# Side-chain substitutions in a minibinder against a DUF3299 protein

The starting design is a 65-residue minibinder that lies against its target through a pair of strands, a loop and a helix. The target is a DUF3299 domain-containing protein from Cytophagales, possibly a single domain of it. All structures and effects on binding described here are computed estimates, untested by experiment.

Target sequence: MGRWFQRRVQTLWTGVLLCFSAGFVALGQIPPPVTNGWALFSQVKYSQRFFKEYNESFLVPAFDARMRQYENQEVLLKGHYMPLDLEEKNVIILSKFPYSACFFCGGAGPESVAEIHFRTKPPRFKTDQVLQVSGKLVLNTNDVNHMNFILKDAELIIP

Starting binder sequence: MKKLLLKLKNGNKIYEDEKGVYFINKQKDGTKIILGRKLFSKESFIKFILELMPDKIDEEFVKIK

Predicted complex (target, then binder):
Amino acid sequence: MGRWFQRRVQTLWTGVLLCFSAGFVALGQIPPPVTNGWALFSQVKYSQRFFKEYNESFLVPAFDARMRQYENQEVLLKGHYMPLDLEEKNVIILSKFPYSACFFCGGAGPESVAEIHFRTKPPRFKTDQVLQVSGKLVLNTNDVNHMNFILKDAELIIP
Amino acid sequence: MKKLLLKLKNGNKIYEDEKGVYFINKQKDGTKIILGRKLFSKESFIKFILELMPDKIDEEFVKIK
Repeated sequence: MGRWFQRRVQTLWTGVLLCFSAGFVALGQIPPPVTNGWALFSQVKYSQRFFKEYNESFLVPAFDARMRQYENQEVLLKGHYMPLDLEEKNVIILSKFPYSACFFCGGAGPESVAEIHFRTKPPRFKTDQVLQVSGKLVLNTNDVNHMNFILKDAELIIP
Repeated sequence: MKKLLLKLKNGNKIYEDEKGVYFINKQKDGTKIILGRKLFSKESFIKFILELMPDKIDEEFVKIK
């Protein structure tokens, strides 16, 4: 039972067996790449959760198993730059809507805002500048120090 | 321990406590969302609201310290 022999046999039979035993690995556990992340986020439902630190309940996203399959998957967002300086470097807030209609002013729900962690230092942006970004989805249920929807290792998509 | 920094006409509030600045978003049904406690700098968040959304601020309930 050598390591090299096991890999060779697994490659040939894994190809065939993965097609037939696809119940665990090939059951669509990896969703297709997401080209409209805002549409994906809009499907998330919210529920009340008690926060002991605040002695109060707040709405948090209820990420079900289907939504969690998108974790660490590439997601594209096209949105507006919000001019908020963040404590972390290379992080911006991207909004589905311009600042006059965004979540912070009460114009839209929490699904319309995302926290973007760029892999490398981004250029400076102007208020409401329309950006297209791509990154790996992180879902945050209840850490109040972050938005609910996060893209990490993100890159600016230049047309 | 917490202090109210700004209140918007729609009931949204910006607080400061010992851990930082946070935003309370009030929904139409009265339920609330809390975000942003260590994410935003105090000065940047206040500047963002004052410069871009001054018409959204509740003038009767502004507390600046």

The binder's third and fourth strands cover target Tyr54, Phe58, Leu59 and Phe103. The following loop, binder residues 36 to 41, forms backbone hydrogen bonds with target Val144, Asn145, Glu87 and Asp85. The binder's helix then rests on a largely nonpolar patch that includes target Met82, Pro83, Leu84 and Phe104. Each candidate below is made from, and compared with, the best design so far.

## 1. Positions 23 and 32

With leucine in place of Phe23 and glutamate in place of Lys32, the candidate is likely a poorer binder than the starting design. Leu23 still lies against target Phe103 and Phe104. Glu32, however, turns a salt bridge with target Glu56 into a meeting of like charges. Repulsion is a plausible cause, although the substitutions are not tested separately.

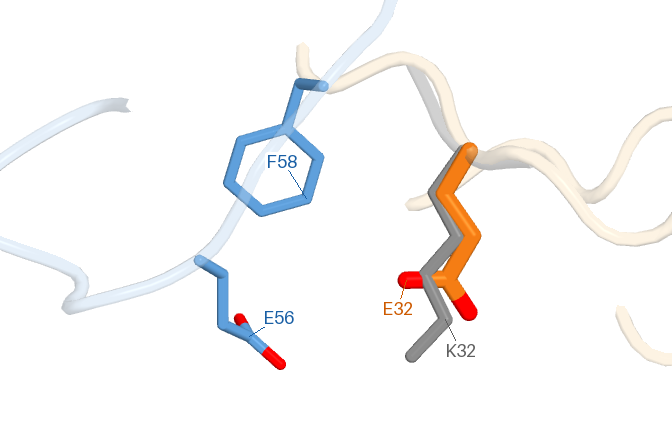
Glutamate in place of Lys32 near target Glu56 and Phe58, with the old side chain gray, the new one orange and target residues blue. The close-ups each come from a single predicted structure, whose polar contacts are dashed; the discussion ignores those that don't recur across predictions.

## 2. Position 38

With glutamate in place of Lys38, the predicted interaction with the target is preserved. This loop residue gives up its packing and backbone hydrogen bond with target Asn145, and now only grazes Asn145 and Glu87. The lysine therefore seems to contribute little, but it is retained, since the substitution brings no gain.

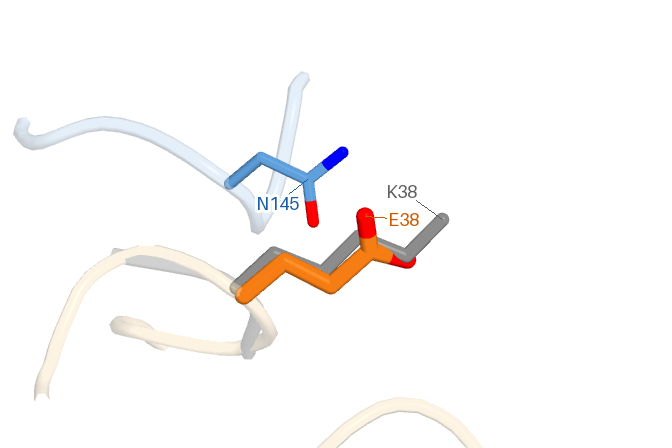
Glutamate in place of Lys38, near target Asn145.

## 3. Positions 25 and 39

According to the structural model, tryptophan in place of Asn25 with tyrosine in place of Leu39 decreases binding. Trp25 extends its strand's contact from target Phe103 to Gly106 and Gly109. Tyr39 gains a hydrogen bond to target Glu115 but loses Met147 and its backbone bond to Glu87, and binder Arg37 loses its backbone bond to target Val144. The added bulk may unsettle the loop. Neither substitution is kept.

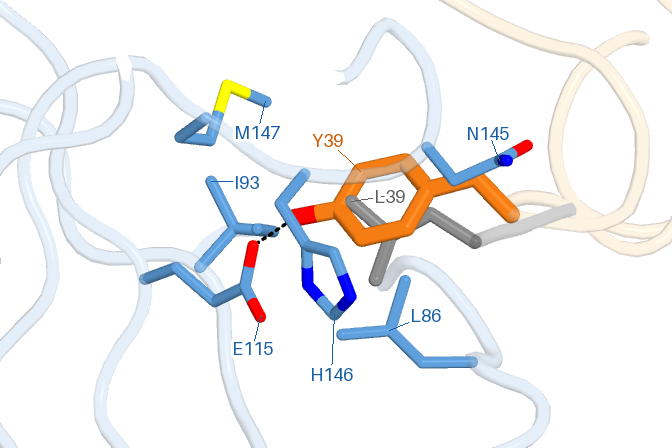
Tyrosine in place of Leu39, among target Leu86, Glu115, Asn145, His146 and Met147.

## 4. Positions 19 and 39

Glutamine in place of Lys19 and lysine in place of Leu39 likely make a poorer binder. The salt bridge from position 19 to target Glu53 becomes a neutral hydrogen bond. Lys39 forms a salt bridge with target Glu88, but leaves Leu86, Glu115 and Met147. The new charge pair apparently cannot repay the combined losses, and the starting design stands.

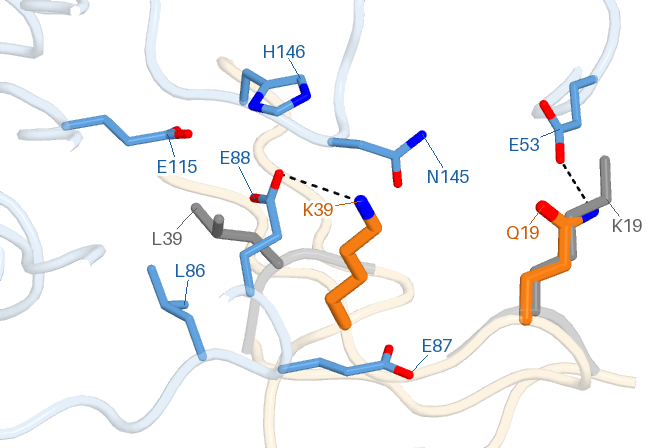
Lysine in place of Leu39 and glutamine in place of Lys19, with target Glu53, Leu86, Glu88 and Glu115.

## 5. Positions 22 and 52

In the variant with threonine in place of Tyr22 and aspartate in place of Leu52, the modeled interaction is weakened. Thr22 no longer reaches target Tyr54. On the helix, Asp52 keeps only target Tyr99, whereas leucine also touches Pro83 and Thr127. A short, charged side chain probably suits this patch poorly, though either substitution could be responsible.

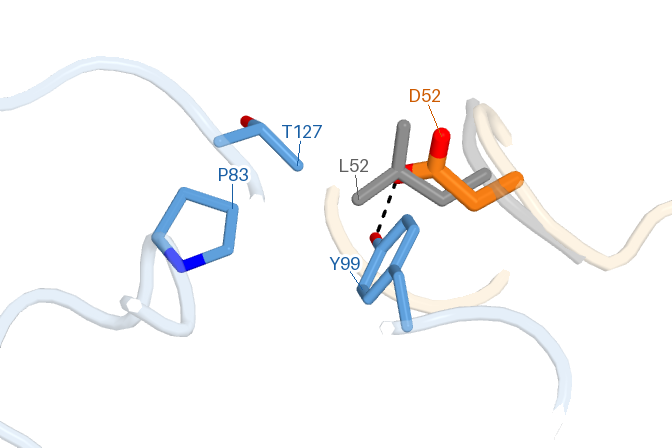
Aspartate in place of Leu52, facing target Pro83, Tyr99 and Thr127.

## 6. Position 35

The model indicates that phenylalanine in place of Leu35 leaves binding essentially unaffected. At this position in the fourth strand, the ring keeps target Phe103 and Met147 and adds His146 and Asn148. Binder Ile34 and Arg37 each lose a contact with target Val144, which may offset the gain. Leucine stays in the best design so far.

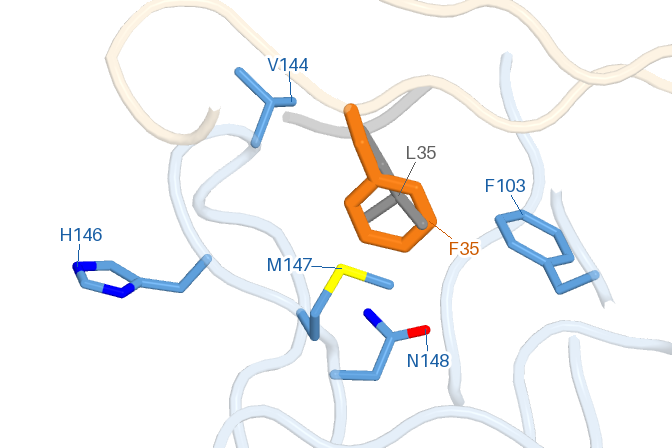
Phenylalanine in place of Leu35, beside target Phe103, His146, Met147 and Asn148.

## 7. Positions 12 and 23

With lysine in place of Asn12 and methionine in place of Phe23, the candidate is likely a much poorer binder. Lys12 settles against target Gly106, where asparagine makes only glancing contact, and Met23 keeps target Phe104 but loses Phe103. Binder Tyr22, Asn25 and Ile33 also lose contacts, suggesting a wider shift of the strands that cannot be assigned to either substitution alone.

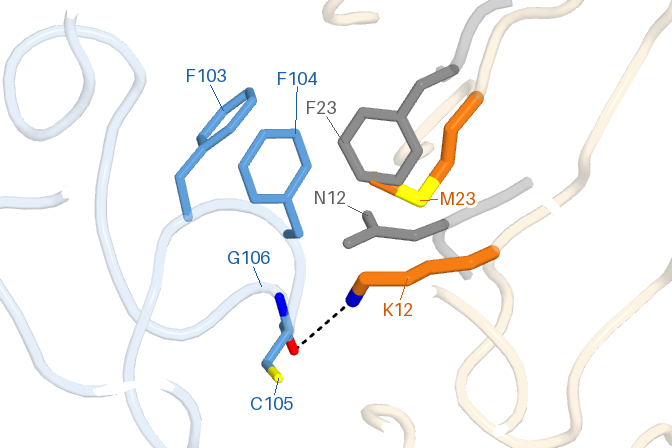
Methionine in place of Phe23 and lysine in place of Asn12, along target Phe103, Phe104, Cys105 and Gly106.

## 8. Position 41

With isoleucine in place of Ser41, the predicted interaction is strengthened. Serine, just before the helix, offers only a backbone hydrogen bond to target Asp85. Isoleucine preserves that bond and lays its branched side chain across target Asp85, Leu86 and Glu87. Covering leucine and the carbon portions of these acidic residues probably outweighs the contacts lost at binder Arg37 and Leu39. This candidate becomes the best design so far.

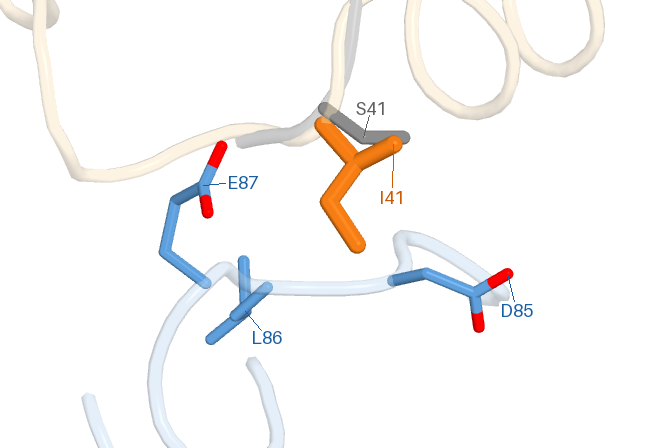
Isoleucine in place of Ser41, against target Asp85, Leu86 and Glu87.

## 9. Position 27

According to the model, arginine in place of Gln27 leaves binding about the same. The longer side chain, on the third strand, rests on target Leu59, which glutamine scarcely reaches. The contact appears too peripheral to matter, and glutamine is retained.

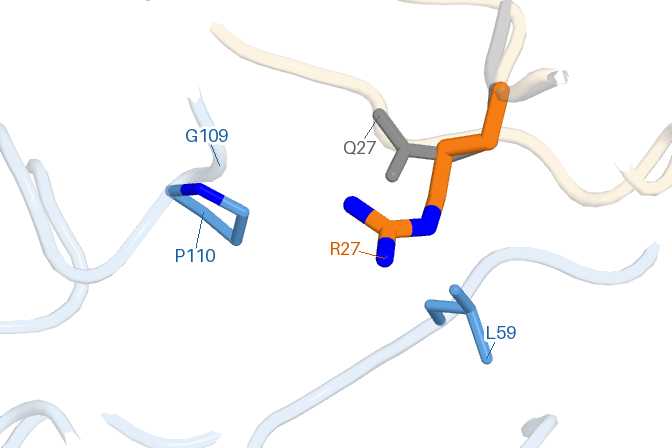
Arginine in place of Gln27, near target Leu59, Gly109 and Pro110.

## 10. Position 36

Isoleucine in place of Gly36 likely gives a far poorer binder. The backbone bond to target Val144 survives, and the side chain adds contact with Val144, Asn145, His146 and Met147, so the contacts do not explain the decline. Glycine may permit a close approach or a backbone conformation that a larger residue can adopt only with strain.

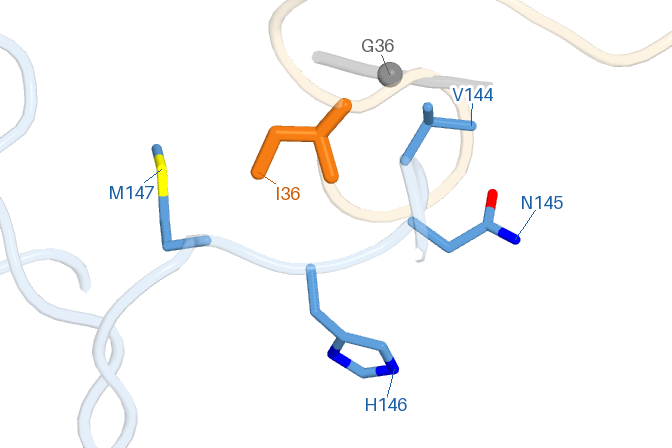
Isoleucine in place of Gly36, beside target Val144, Asn145, His146 and Met147.

## 11. Position 41

With glutamate in place of Ile41, the computed interaction is weakened. The backbone bond to target Asp85 persists, but packing against Leu86 and Glu87 disappears and a negative charge now sits close to Asp85. This supports the inference that the position benefits from nonpolar coverage, and isoleucine stays.

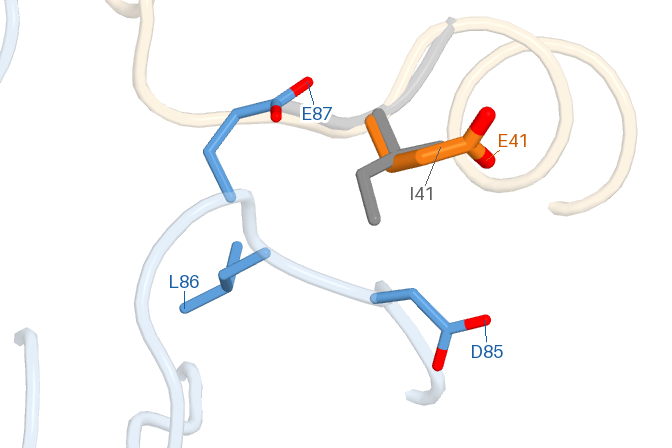
Glutamate in place of Ile41, near target Asp85, Leu86 and Glu87.

## 12. Positions 23 and 40

In the model, methionine in place of Phe23 with leucine in place of Phe40 leaves binding largely unaffected. Met23 here holds both target Phe103 and Phe104, so methionine alone is an unlikely explanation for the decline in candidate 7. Leu40 loses the ring's firm contact with target Leu86 and Phe104, while binder Leu39 regains target Glu115 and Met147, perhaps in compensation. Neither substitution is carried forward.

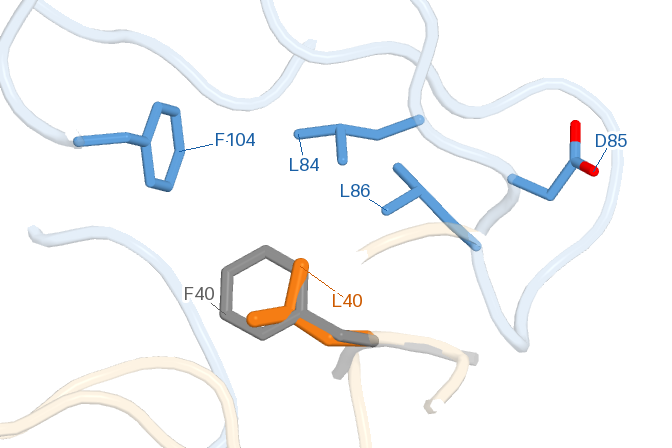
Leucine in place of Phe40, with target Leu84, Asp85, Leu86 and Phe104.

## 13. Positions 48 and 52

With methionine in place of Phe48 and isoleucine in place of Leu52, the candidate is likely far poorer than the best design so far. Met48 loses target Met82, and Ile52 loses target Pro83 and Thr127, as aspartate does in candidate 5. Both replacements are nonpolar, which suggests that this face of the helix depends on shape and reach as well as hydrophobicity. Their separate contributions are unknown.

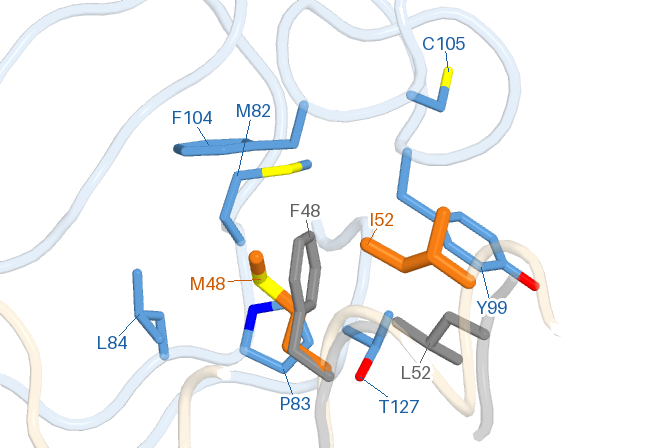
Methionine in place of Phe48 and isoleucine in place of Leu52, over target Met82, Pro83, Leu84, Tyr99, Phe104 and Thr127.

## 14. Positions 22 and 36

In the variant with phenylalanine in place of Tyr22 and asparagine in place of Gly36, the predicted interaction is greatly weakened. Position 22 has no stable target contact either before or after this substitution. Asn36 adds a hydrogen bond to target Tyr54 and touches Val144 and Asn145. Added contacts again fail to explain the outcome, but together with candidate 10 it points to the loss of glycine as the likelier cause.

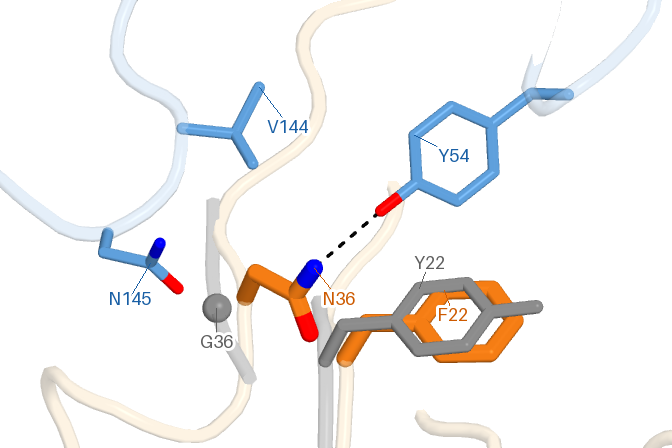
Asparagine in place of Gly36 and phenylalanine in place of Tyr22, with target Tyr54, Val144 and Asn145.

## 15. Position 37

According to the model, lysine in place of Arg37 leaves binding unaffected. Lysine keeps the salt bridge with target Glu53 and the packing on Tyr54, losing the hydrogen bond to Tyr54 while gaining a backbone bond to Asn145. Either long, positive side chain seems adequate in this loop position, and arginine is kept.

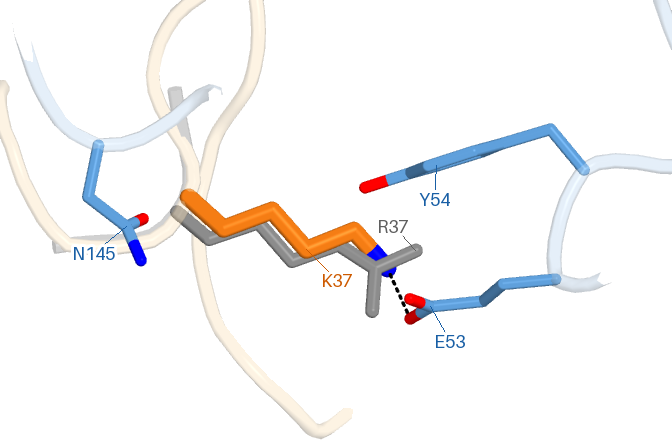
Lysine in place of Arg37, near target Glu53, Tyr54 and Asn145.

## 16. Position 56

Methionine in place of Lys56 likely gives a binder on par with the best design so far. Both side chains lie against target Cys105 from the loop after the helix. The contact presumably relies on the flexible chain rather than its charge, and lysine remains.

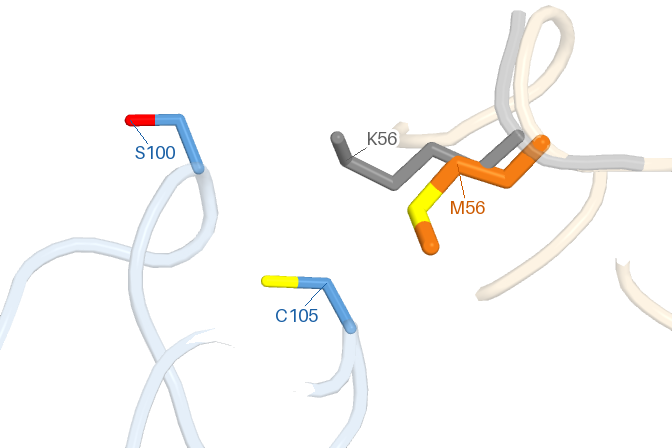
Methionine in place of Lys56, near target Ser100 and Cys105.

## 17. Positions 10 and 39

With alanine in place of Asn10 and proline in place of Leu39, the modeled interaction is weakened. Alanine cannot make the asparagine's hydrogen bond to the backbone of target Cys105. Pro39 retains target Leu86 and the backbone bond to Glu87, but falls short of Asn145 and His146. Either loss could account for the result.

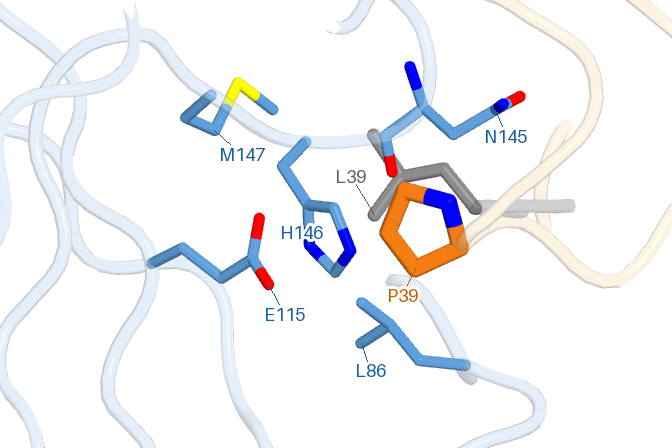
Proline in place of Leu39, among target Leu86, Glu115, Asn145, His146 and Met147.

## 18. Position 37

The structural model indicates that isoleucine in place of Arg37 sharply decreases binding. The salt bridge with target Glu53 and all contact with Tyr54 vanish, leaving only a light touch on Val144 and Asn145. Since lysine is tolerated, the missing features are probably length and positive charge.

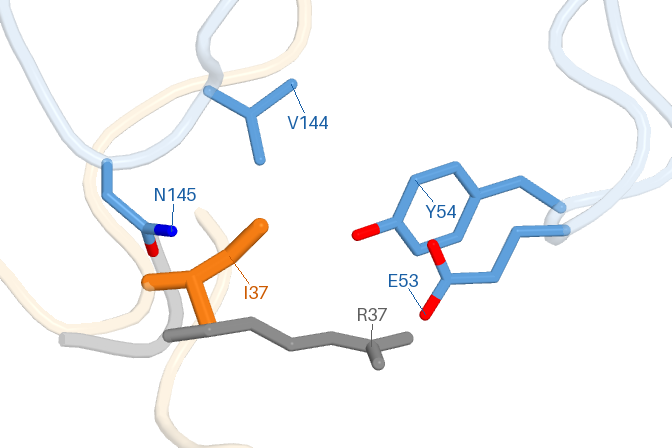
Isoleucine in place of Arg37, with target Glu53, Tyr54, Val144 and Asn145.

## 19. Positions 35 and 45

With phenylalanine in place of Leu35 and leucine in place of Phe45, the candidate is likely a better binder, and both substitutions are kept. Phe35 again adds target His146 and Asn148, this time with no accompanying loss at Val144. On the helix, Leu45 keeps target Leu84 but releases Phe104, while binder Phe40 gains target Met147. The smaller residue may make room for the ring. However, Phe35 alone is tested only before Ile41 is present, and Leu45 never alone, so neither can take sole credit.

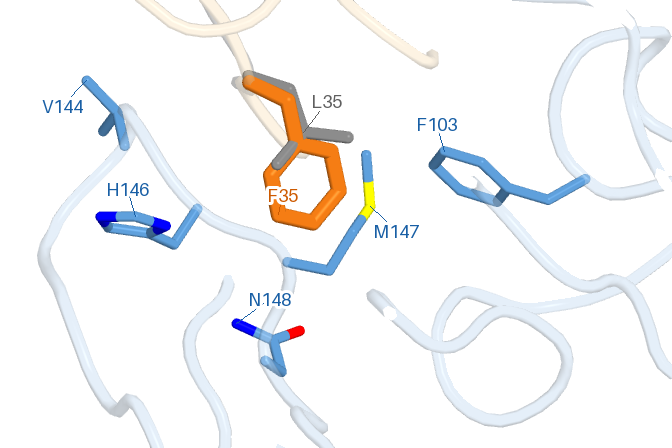
Phenylalanine in place of Leu35, against target Phe103, His146, Met147 and Asn148.

## The resulting design and what the target favors

Candidate 19 is the best design overall, combining Phe35, Ile41 and Leu45. It is predicted to bind far better than the starting design, and its interface is modeled with confidence.

Final binder sequence: MKKLLLKLKNGNKIYEDEKGVYFINKQKDGTKIIFGRKLFIKESLIKFILELMPDKIDEEFVKIK

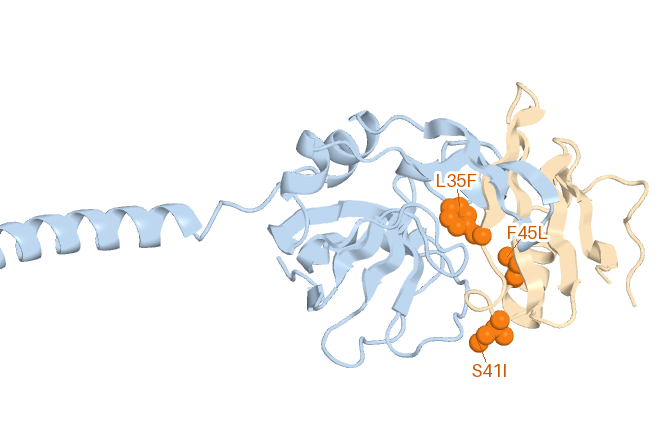
The final complex, with the target pale blue, the binder pale orange and side chains that differ from the start shown as orange spheres.

The clearest preferences in the predictions lie in the binder's loop. They favor glycine at position 36 beside target Val144, a long positive side chain at 37 reaching target Glu53 and Tyr54, and a nonpolar one such as isoleucine at 41 over target Asp85 to Glu87. They also favor phenylalanine at 35 when paired with leucine at 45.

Evidence from paired substitutions is less direct, but supports leucine at binder position 39, phenylalanine at 48 and leucine at 52 on the target's nonpolar surfaces, along with lysine at 32 opposite target Glu56. Binder positions 27, 38 and 56 appear tolerant. The predictions argue against negative charge beside target Glu56 or Asp85, against shortened reach on the helix face at 48 and 52, and against filling the space at Gly36, even when doing so adds contacts.